User: Which surface of its target, a DUF4253 domain-containing protein from Actinomycetes, does this nanobody cover?

Target: MGWQGPVNHHPPSPLSAMLRSWEDRFGVRVVRVGFDTLDVSVAAPPVTEEHALHVAAEHFAFCPDNVQQGPETLREYAKAIQGGNSWSFWWD

Starting nanobody: QVQLQESGGGLVQPGGSLRLSCAASGTDFPSLVLGWYRQAPGKERELVASITSGGITNYAESVEGRFTISRDNVKNTLYLQMNSLKPEDTAMYYCRDFLDNSWGQGTQVTVSS

This is the structural model for those sequences.
Amino acid sequence: MGWQGPVNHHPPSPLSAMLRSWEDRFGVRVVRVGFDTLDVSVAAPPVTEEHALHVAAEHFAFCPDNVQQGPETLREYAKAIQGGNSWSFWWD
Amino acid sequence: QVQLQESGGGLVQPGGSLRLSCAASGTDFPSLVLGWYRQAPGKERELVASITSGGITNYAESVEGRFTISRDNVKNTLYLQMNSLKPEDTAMYYCRDFLDNSWGQGTQVTVSS
Repeated sequence: MGWQGPVNHHPPSPLSAMLRSWEDRFGVRVVRVGFDTLDVSVAAPPVTEEHALHVAAEHFAFCPDNVQQGPETLREYAKAIQGGNSWSFWWD
Repeated sequence: QVQLQESGGGLVQPGGSLRLSCAASGTDFPSLVLGWYRQAPGKERELVASITSGGITNYAESVEGRFTISRDNVKNTLYLQMNSLKPEDTAMYYCRDFLDNSWGQGTQVTVSS
């Protein structure tokens, strides 16, 4: 078993499915797992605005706190991940 | 800019059901990420349920199993089916578009015997 031990040991099924899908589509790999955070690298990020908006909606489903906190719209969030090689998630 | 209009609120007895609708116009509805919020008197507005463009849903713990969020991309309408209603569900219910933070004007739900 790789370092995915905590995720594999007690994975929430929808979260594990999303990470697997991102690995297949974007070359996502887990870089760091914190107490209430997750950092991943992204080899092939969405590069168009339309694609980034769809991915931002998936981020919302995966970790709503990344979008719900503060004044940022999901459209602004999408711009921040467009072409980006790193995603960070924080659950409150 | 999306325009959102809620409807379907009303007075219902405990244990009853209501279906709220939120009609959307002025945008590409299938791409929206949408949710229902509620605000009870003297309380802060809280998220009740959300649904992504891909159909992935989330629910507040207090309503899970009783409420169902859904969307009809042909009619450009968001729904909230509310079953087994309780007095604590009494609130003004709002729909929200997360892409640009647009809100409807709300529809009142009152659960009282």

Advisor: It covers a largely hydrophobic, helical patch formed by target A57, F60, A61 and L74, with T73 and R75 alongside. Binder V33 in CDR1 and S50, T52 and I56 in CDR2 rest on this patch. In CDR3, F98 and L99 make backbone hydrogen bonds to target L74 and R75, and D100 forms a salt bridge with R75.

Numbering runs sequentially along each chain, without an antibody scheme. Every structure and binding verdict here comes from computation rather than experiment.

User: Is N58->A with N101->L harmful or helpful to the complex?

Advisor: Harmful, by prediction. Originally, binder N58 in CDR2 grazes target A61 and P64, while N101 in CDR3 lies against target T73. The mutant has no reliable modelled pose, so contacts cannot tell us which mutation is responsible. The starting design remains the current lead.

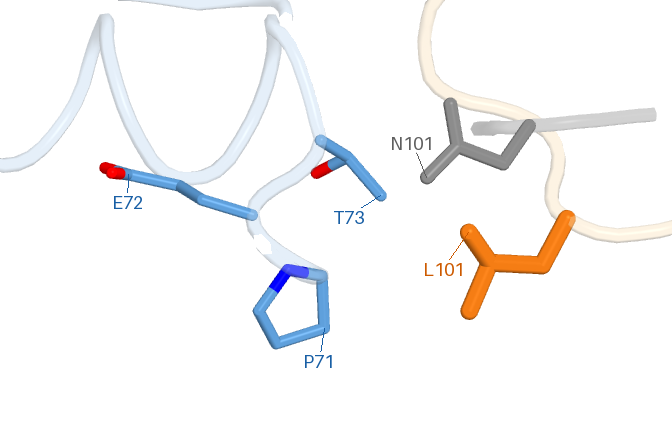
Binder N101->L is overlaid on the earlier pose near target P71, E72 and T73, with the old side chain gray, the new one orange and target residues blue. Here and below, any dashes link polar atoms that lie close in one sampled model; only those that persist from model to model count as bonds in the text.

User: Is it correct to say that S50->R with N101->R outperforms the current lead?

Advisor: No, it is predicted to underperform. Binder S50 and N101 touch target F60 and T73 respectively, and with two arginines the nanobody cannot be placed with confidence. A long, charged side chain may suit the hydrophobic surface at F60 poorly, though neither mutation is tested alone. Both are dropped.

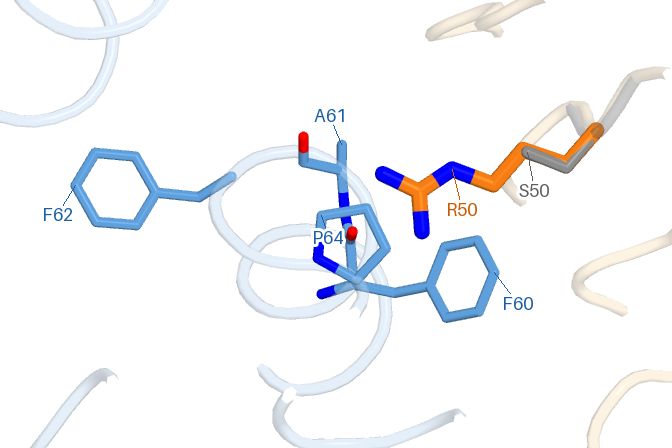
Binder S50->R is overlaid on the earlier pose beside target F60, A61, F62 and P64.

User: Does I56->W cost us anything in binding?

Advisor: No, it gains predicted binding. Binder I56 in CDR2 reaches only target A61, whereas tryptophan keeps that contact and adds target H10 and P14. Its broad ring probably covers surface that isoleucine is too small to reach. This mutant becomes the current lead.

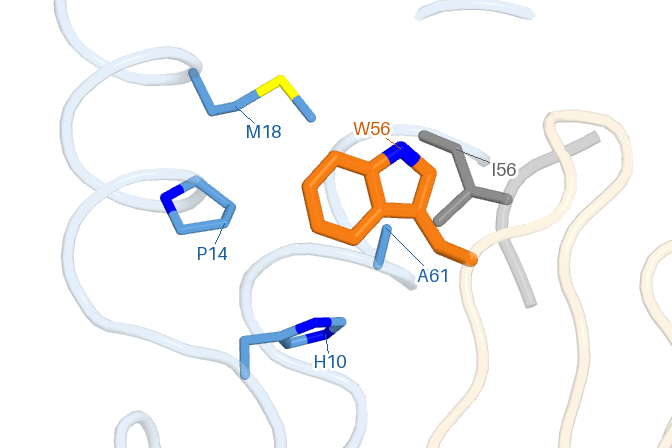
Binder I56->W is shown with target H10, P14, M18 and A61.

User: What is the impact of F98->L on binding strength?

Advisor: Predicted strength decreases sharply. Binder F98 sits against target F60 and Q68 while its backbone bonds to target L74. With leucine, no dependable pose emerges. Leucine is also hydrophobic, so the ring's size and flat shape may be what matters. F98 stays.

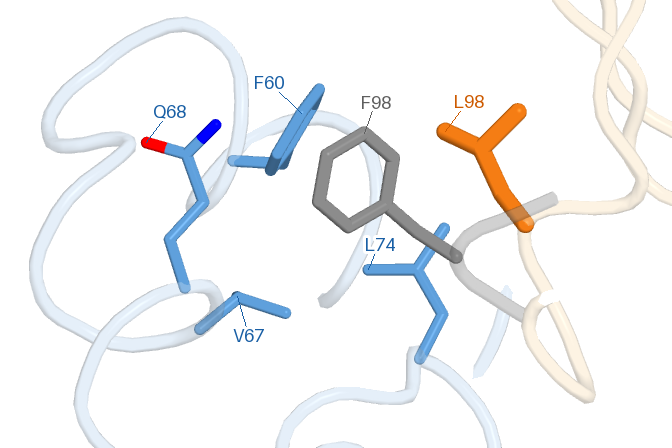
Binder F98->L is shown among target F60, V67, Q68 and L74.

User: What does D100->Y do to affinity?

Advisor: It greatly lowers the expected affinity. Binder D100 pairs its negative charge with target R75, which a neutral tyrosine cannot do, and the mutant's placement becomes uncertain. The lost charge is a likely cause, perhaps compounded by the added bulk. D100 is retained.

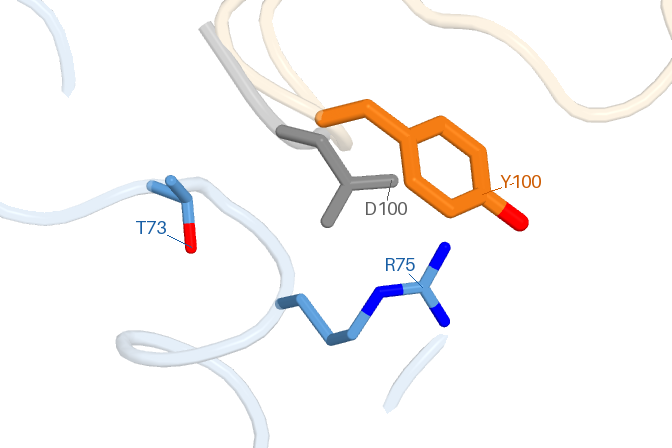
Binder D100->Y is superimposed on the earlier pose near target T73 and R75.

User: Would L32->Y with F98->Y be preferred over the current lead?

Advisor: Yes, it is predicted to bind far better. Binder L32 in CDR1 has no stable contact, but Y32 lies against target L53, H54 and L74. Binder Y98 preserves the contact with target F60 and the backbone bond to L74, and adds a hydrogen bond to Q68, plausibly through its new hydroxyl.

Elsewhere, binder V33 gains contact with target A57, while binder T52 leaves target F60 and A61. Either tyrosine could account for the gain, and both are carried forward.

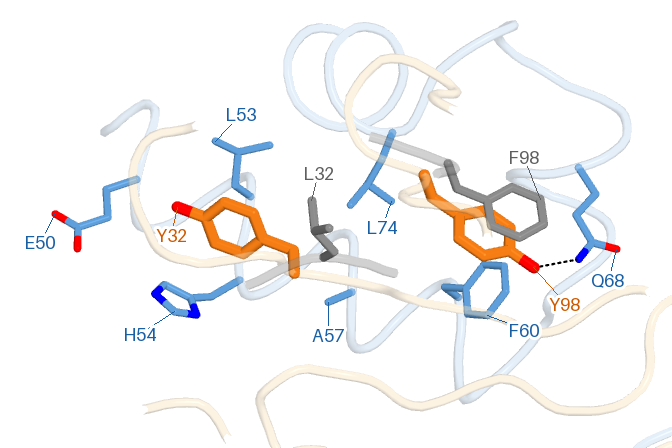
Binder L32->Y and F98->Y appear with target L53, H54, F60, Q68 and L74.

User: Does S50->W with S53->L help or harm the complex?

Advisor: It helps, according to the prediction. Binder S50 touches only target F60, while W50 spreads across F60, A61 and P64, a nonpolar surface suited to a large ring. Binder position 53, also in CDR2, only brushes target H54 before and after.

The contacts point toward the tryptophan, although its effect is not isolated. Binder V33 loses target L74 and binder N101 loses target T73, yet the pair joins the current lead.

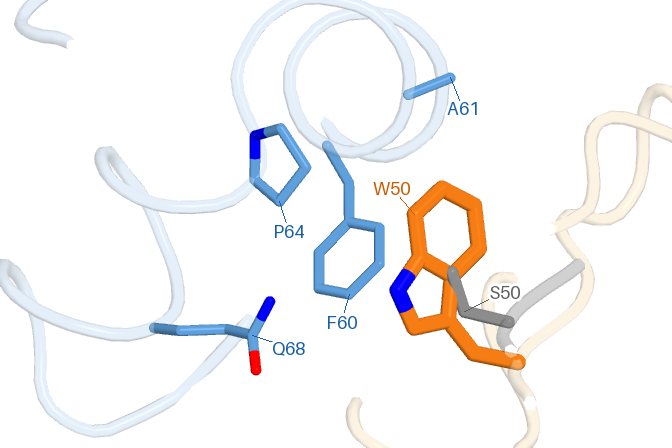
Binder S50->W is shown beside target F60, A61, P64 and Q68.

User: Is it fair to say that the reversion Y32->L beats the current lead?

Advisor: No, computed performance is on par. In this background, binder L32 meets the same target residues as tyrosine: L53, H54 and L74. Either side chain seems able to cover the patch. That hints that Y98 mattered more in the earlier pair, although the surrounding design has since changed. Y32 stays.

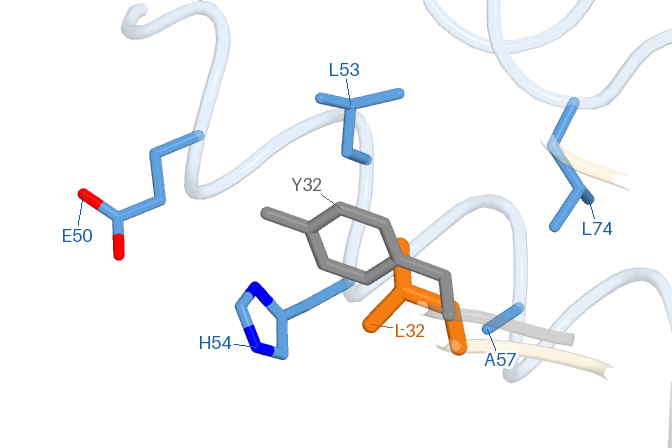
Binder Y32->L is drawn with target E50, L53, H54, A57 and L74.

User: Is there a binding cost to the nanobody mutations L53->F and Y98->S together?

Advisor: Yes, predicted binding is lost. Binder F53 makes fuller contact with target H54 than leucine does, while S98 keeps the backbone bond to target L74 but gives up F60. Binder F29 and V33 gain contacts with target E50 and L74 respectively. Losing the ring at 98 probably outweighs these additions, and neither mutation is kept.

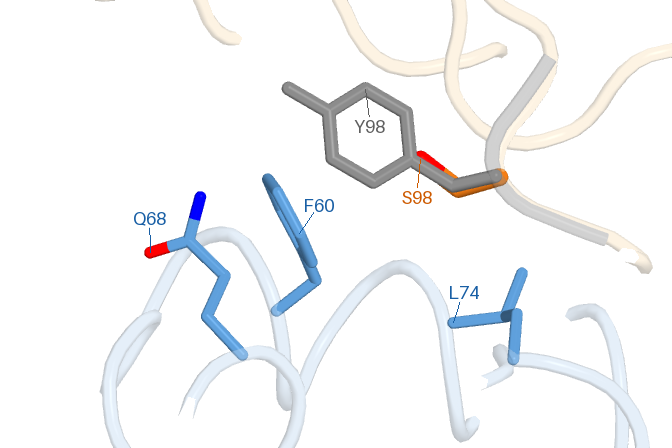
Binder Y98->S is shown with target F60, Q68 and L74.

User: Identify the impact of F29->H on binding strength.

Advisor: Modelled strength is essentially unaffected. Binder F29 in CDR1 leans on target L53, whereas the more polar histidine finds no lasting partner. That contact therefore appears to contribute little. The current lead keeps F29.

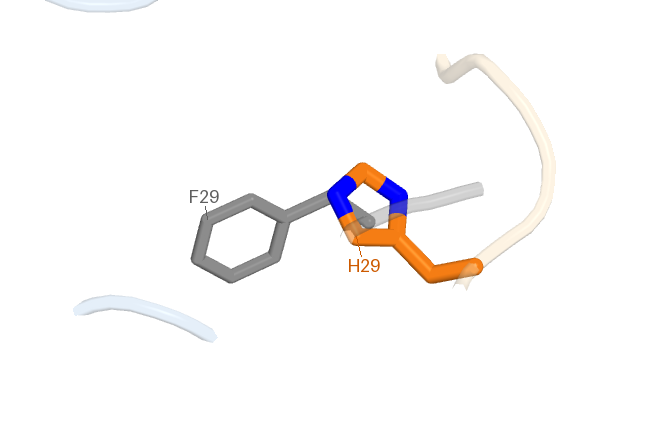
Binder F29->H is shown with the old binder overlaid on the new pose and no target residue near enough to draw.

User: How does D100->T affect affinity?

Advisor: It lowers predicted affinity. Binder T100 still touches target R75 but cannot form the salt bridge, and binder L99 loses a backbone bond to target L74. New contacts from binder F29, Y32 and N101 do not make up the difference. With both a small and a large neutral replacement faring worse, the charge looks important. D100 stays.

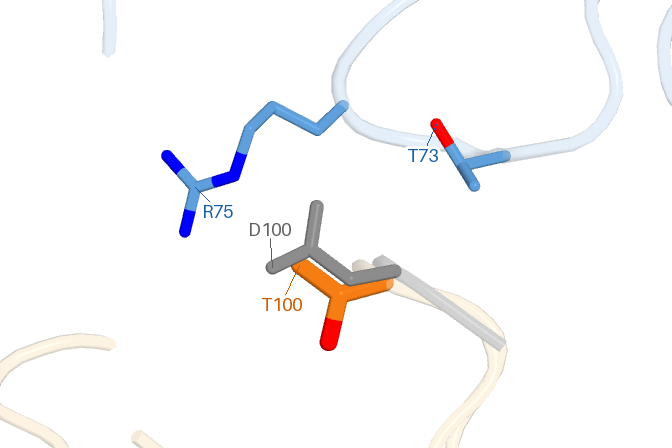
Binder D100->T appears beside target T73 and R75.

User: Would Y98->I with D100->Y be the preferred design for engaging the target?

Advisor: No, the current lead is expected to bind far better. The mutant removes both the ring that meets target F60 and the charge that pairs with target R75, and it has no convincing pose. This fits the earlier losses at both positions, though their shares cannot be separated. Both mutations are discarded.

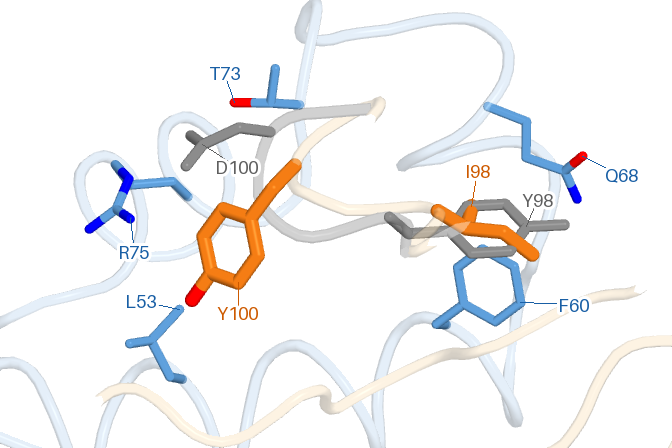
Binder Y98->I and D100->Y are overlaid on the earlier pose with target L53, F60, Q68, T73 and R75.

User: Is Y98->V alone harmful or helpful?

Advisor: Very harmful, in the prediction. Binder Y98 contacts target F60 and bonds to the backbone of L74, while the valine mutant cannot be reliably positioned. A short, branched side chain probably cannot replace the ring against F60. Y98 remains.

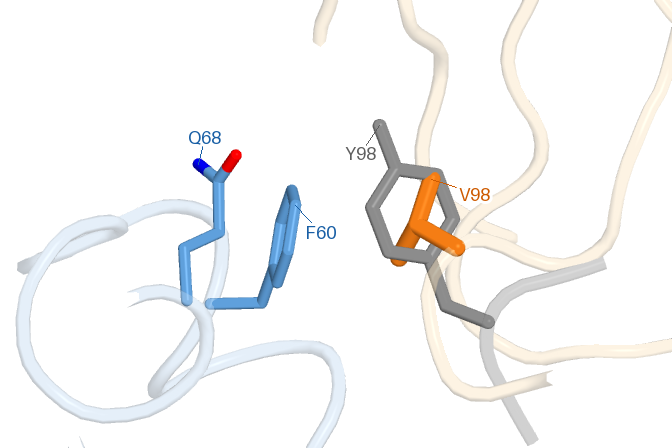
Binder Y98->V is superimposed on the earlier pose near target F60 and Q68.

User: Is it correct that Y32->R outperforms the current lead?

Advisor: No, its predicted binding is much weaker. Binder R32 forms a salt bridge with target E50 and touches L53 and A57, but loses tyrosine's contacts with H54 and L74. Binder V33 and Y98 pick up target L74 instead. Since leucine is tolerated here, the patch seems to favor hydrophobic cover over a charge, even one with a partner. Y32 is retained.

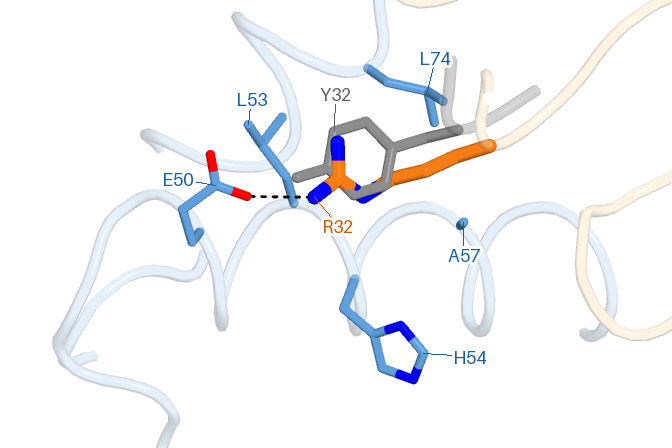
Binder Y32->R is shown among target E50, L53, H54, A57 and L74.

User: Do W56->L and Y98->L together cost us any binding?

Advisor: Yes, the computed loss is large. Binder W56 spans target P14, M18 and A61 in the current lead, but leucine reaches only A61. Binder L98 retains the contact with target F60 and the backbone bond to L74, though the pose shifts. Both smaller side chains may contribute to the loss, and neither is adopted.

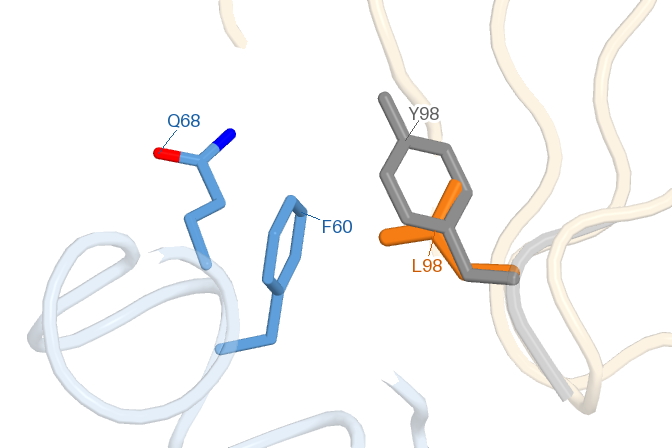
Binder Y98->L is drawn with target F60 and Q68.

User: What impact do F29->W and L99->W together have on binding strength?

Advisor: Predicted strength falls steeply. Binder W29 keeps target L53 and adds E49. Binder W99, like leucine, touches target L53 and R75 and bonds to the R75 backbone, but its backbone bond to L74 is gone. So is the salt bridge between binder D100 and target R75.

Binder Y32 also trades target L74 for A57, while binder V33 and Y98 gain L74. This pair alone cannot assign the blame, and the current lead stands.

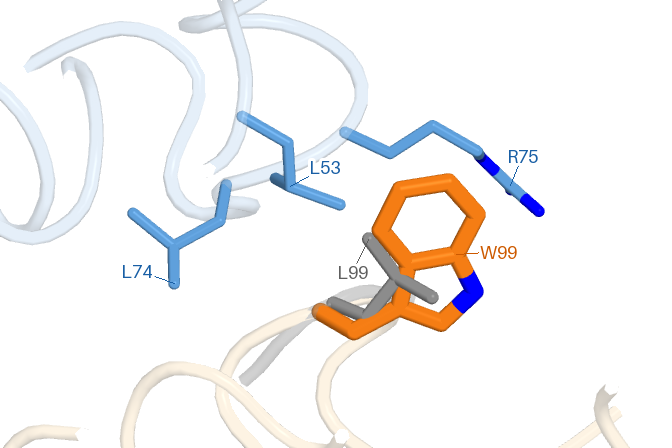
Binder L99->W, from the double mutant, appears with target L53, L74 and R75.

User: What does L99->W by itself do to affinity?

Advisor: It lowers modelled affinity severely. Binder position 99 again loses its backbone bond to target L74, D100 loses its salt bridge, and the same shifts occur around Y32, V33 and Y98. This mutation therefore suffices without F29->W. The bulky ring probably disturbs how CDR3 lines up with the target. L99 stays.

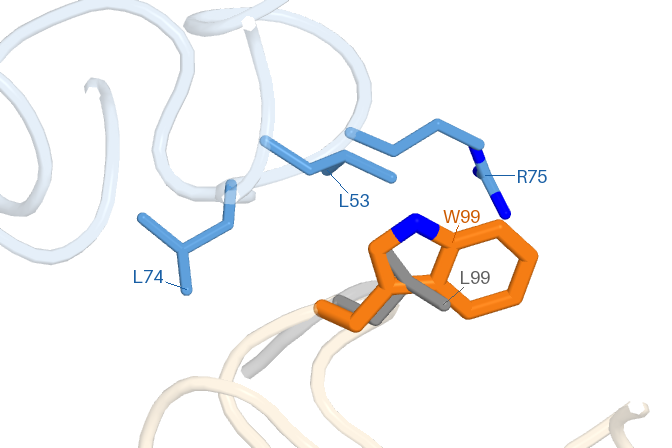
Binder L99->W alone is shown with target L53, L74 and R75.

User: Which design is best overall?

Advisor: The current lead, carrying L32->Y, S50->W, S53->L, I56->W and F98->Y. It has a confidently modelled interface and is predicted to bind far better than the starting nanobody.

Final sequence: QVQLQESGGGLVQPGGSLRLSCAASGTDFPSYVLGWYRQAPGKERELVAWITLGGWTNYAESVEGRFTISRDNVKNTLYLQMNSLKPEDTAMYYCRDYLDNSWGQGTQVTVSS

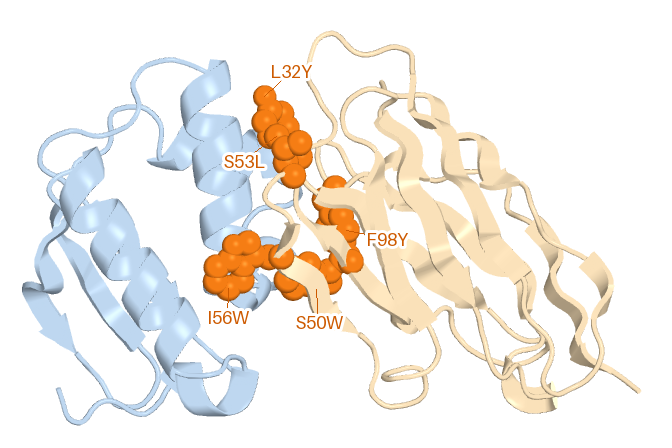
The whole final complex shows the target in pale blue and the binder in pale orange, with side chains that differ from the start as orange spheres.

User: What does this target want from a binder?

Advisor: The predictions favor a closely fitted CDR3. That means an aromatic ring at binder 98 against target F60, leucine at 99 with backbone bonds to target L74 and R75, and aspartate at 100 to pair with R75. Tyrosine occupies 98 in the best design, although its hydrogen bond to target Q68 does not persist there.

Around that core, they favor broad hydrophobic cover. Tryptophan at binder 56 reaches target P14, M18 and A61, and tryptophan at 50 probably helps over target F60, A61 and P64. Either tyrosine or leucine serves at binder 32, and position 29 tolerates histidine.

They disfavor nonaromatic replacements at binder 98, tryptophan at 99, loss of the charge at 100 and arginine at 32. Extra contacts elsewhere are not expected to compensate for disrupting the CDR3 backbone bonds and salt bridge.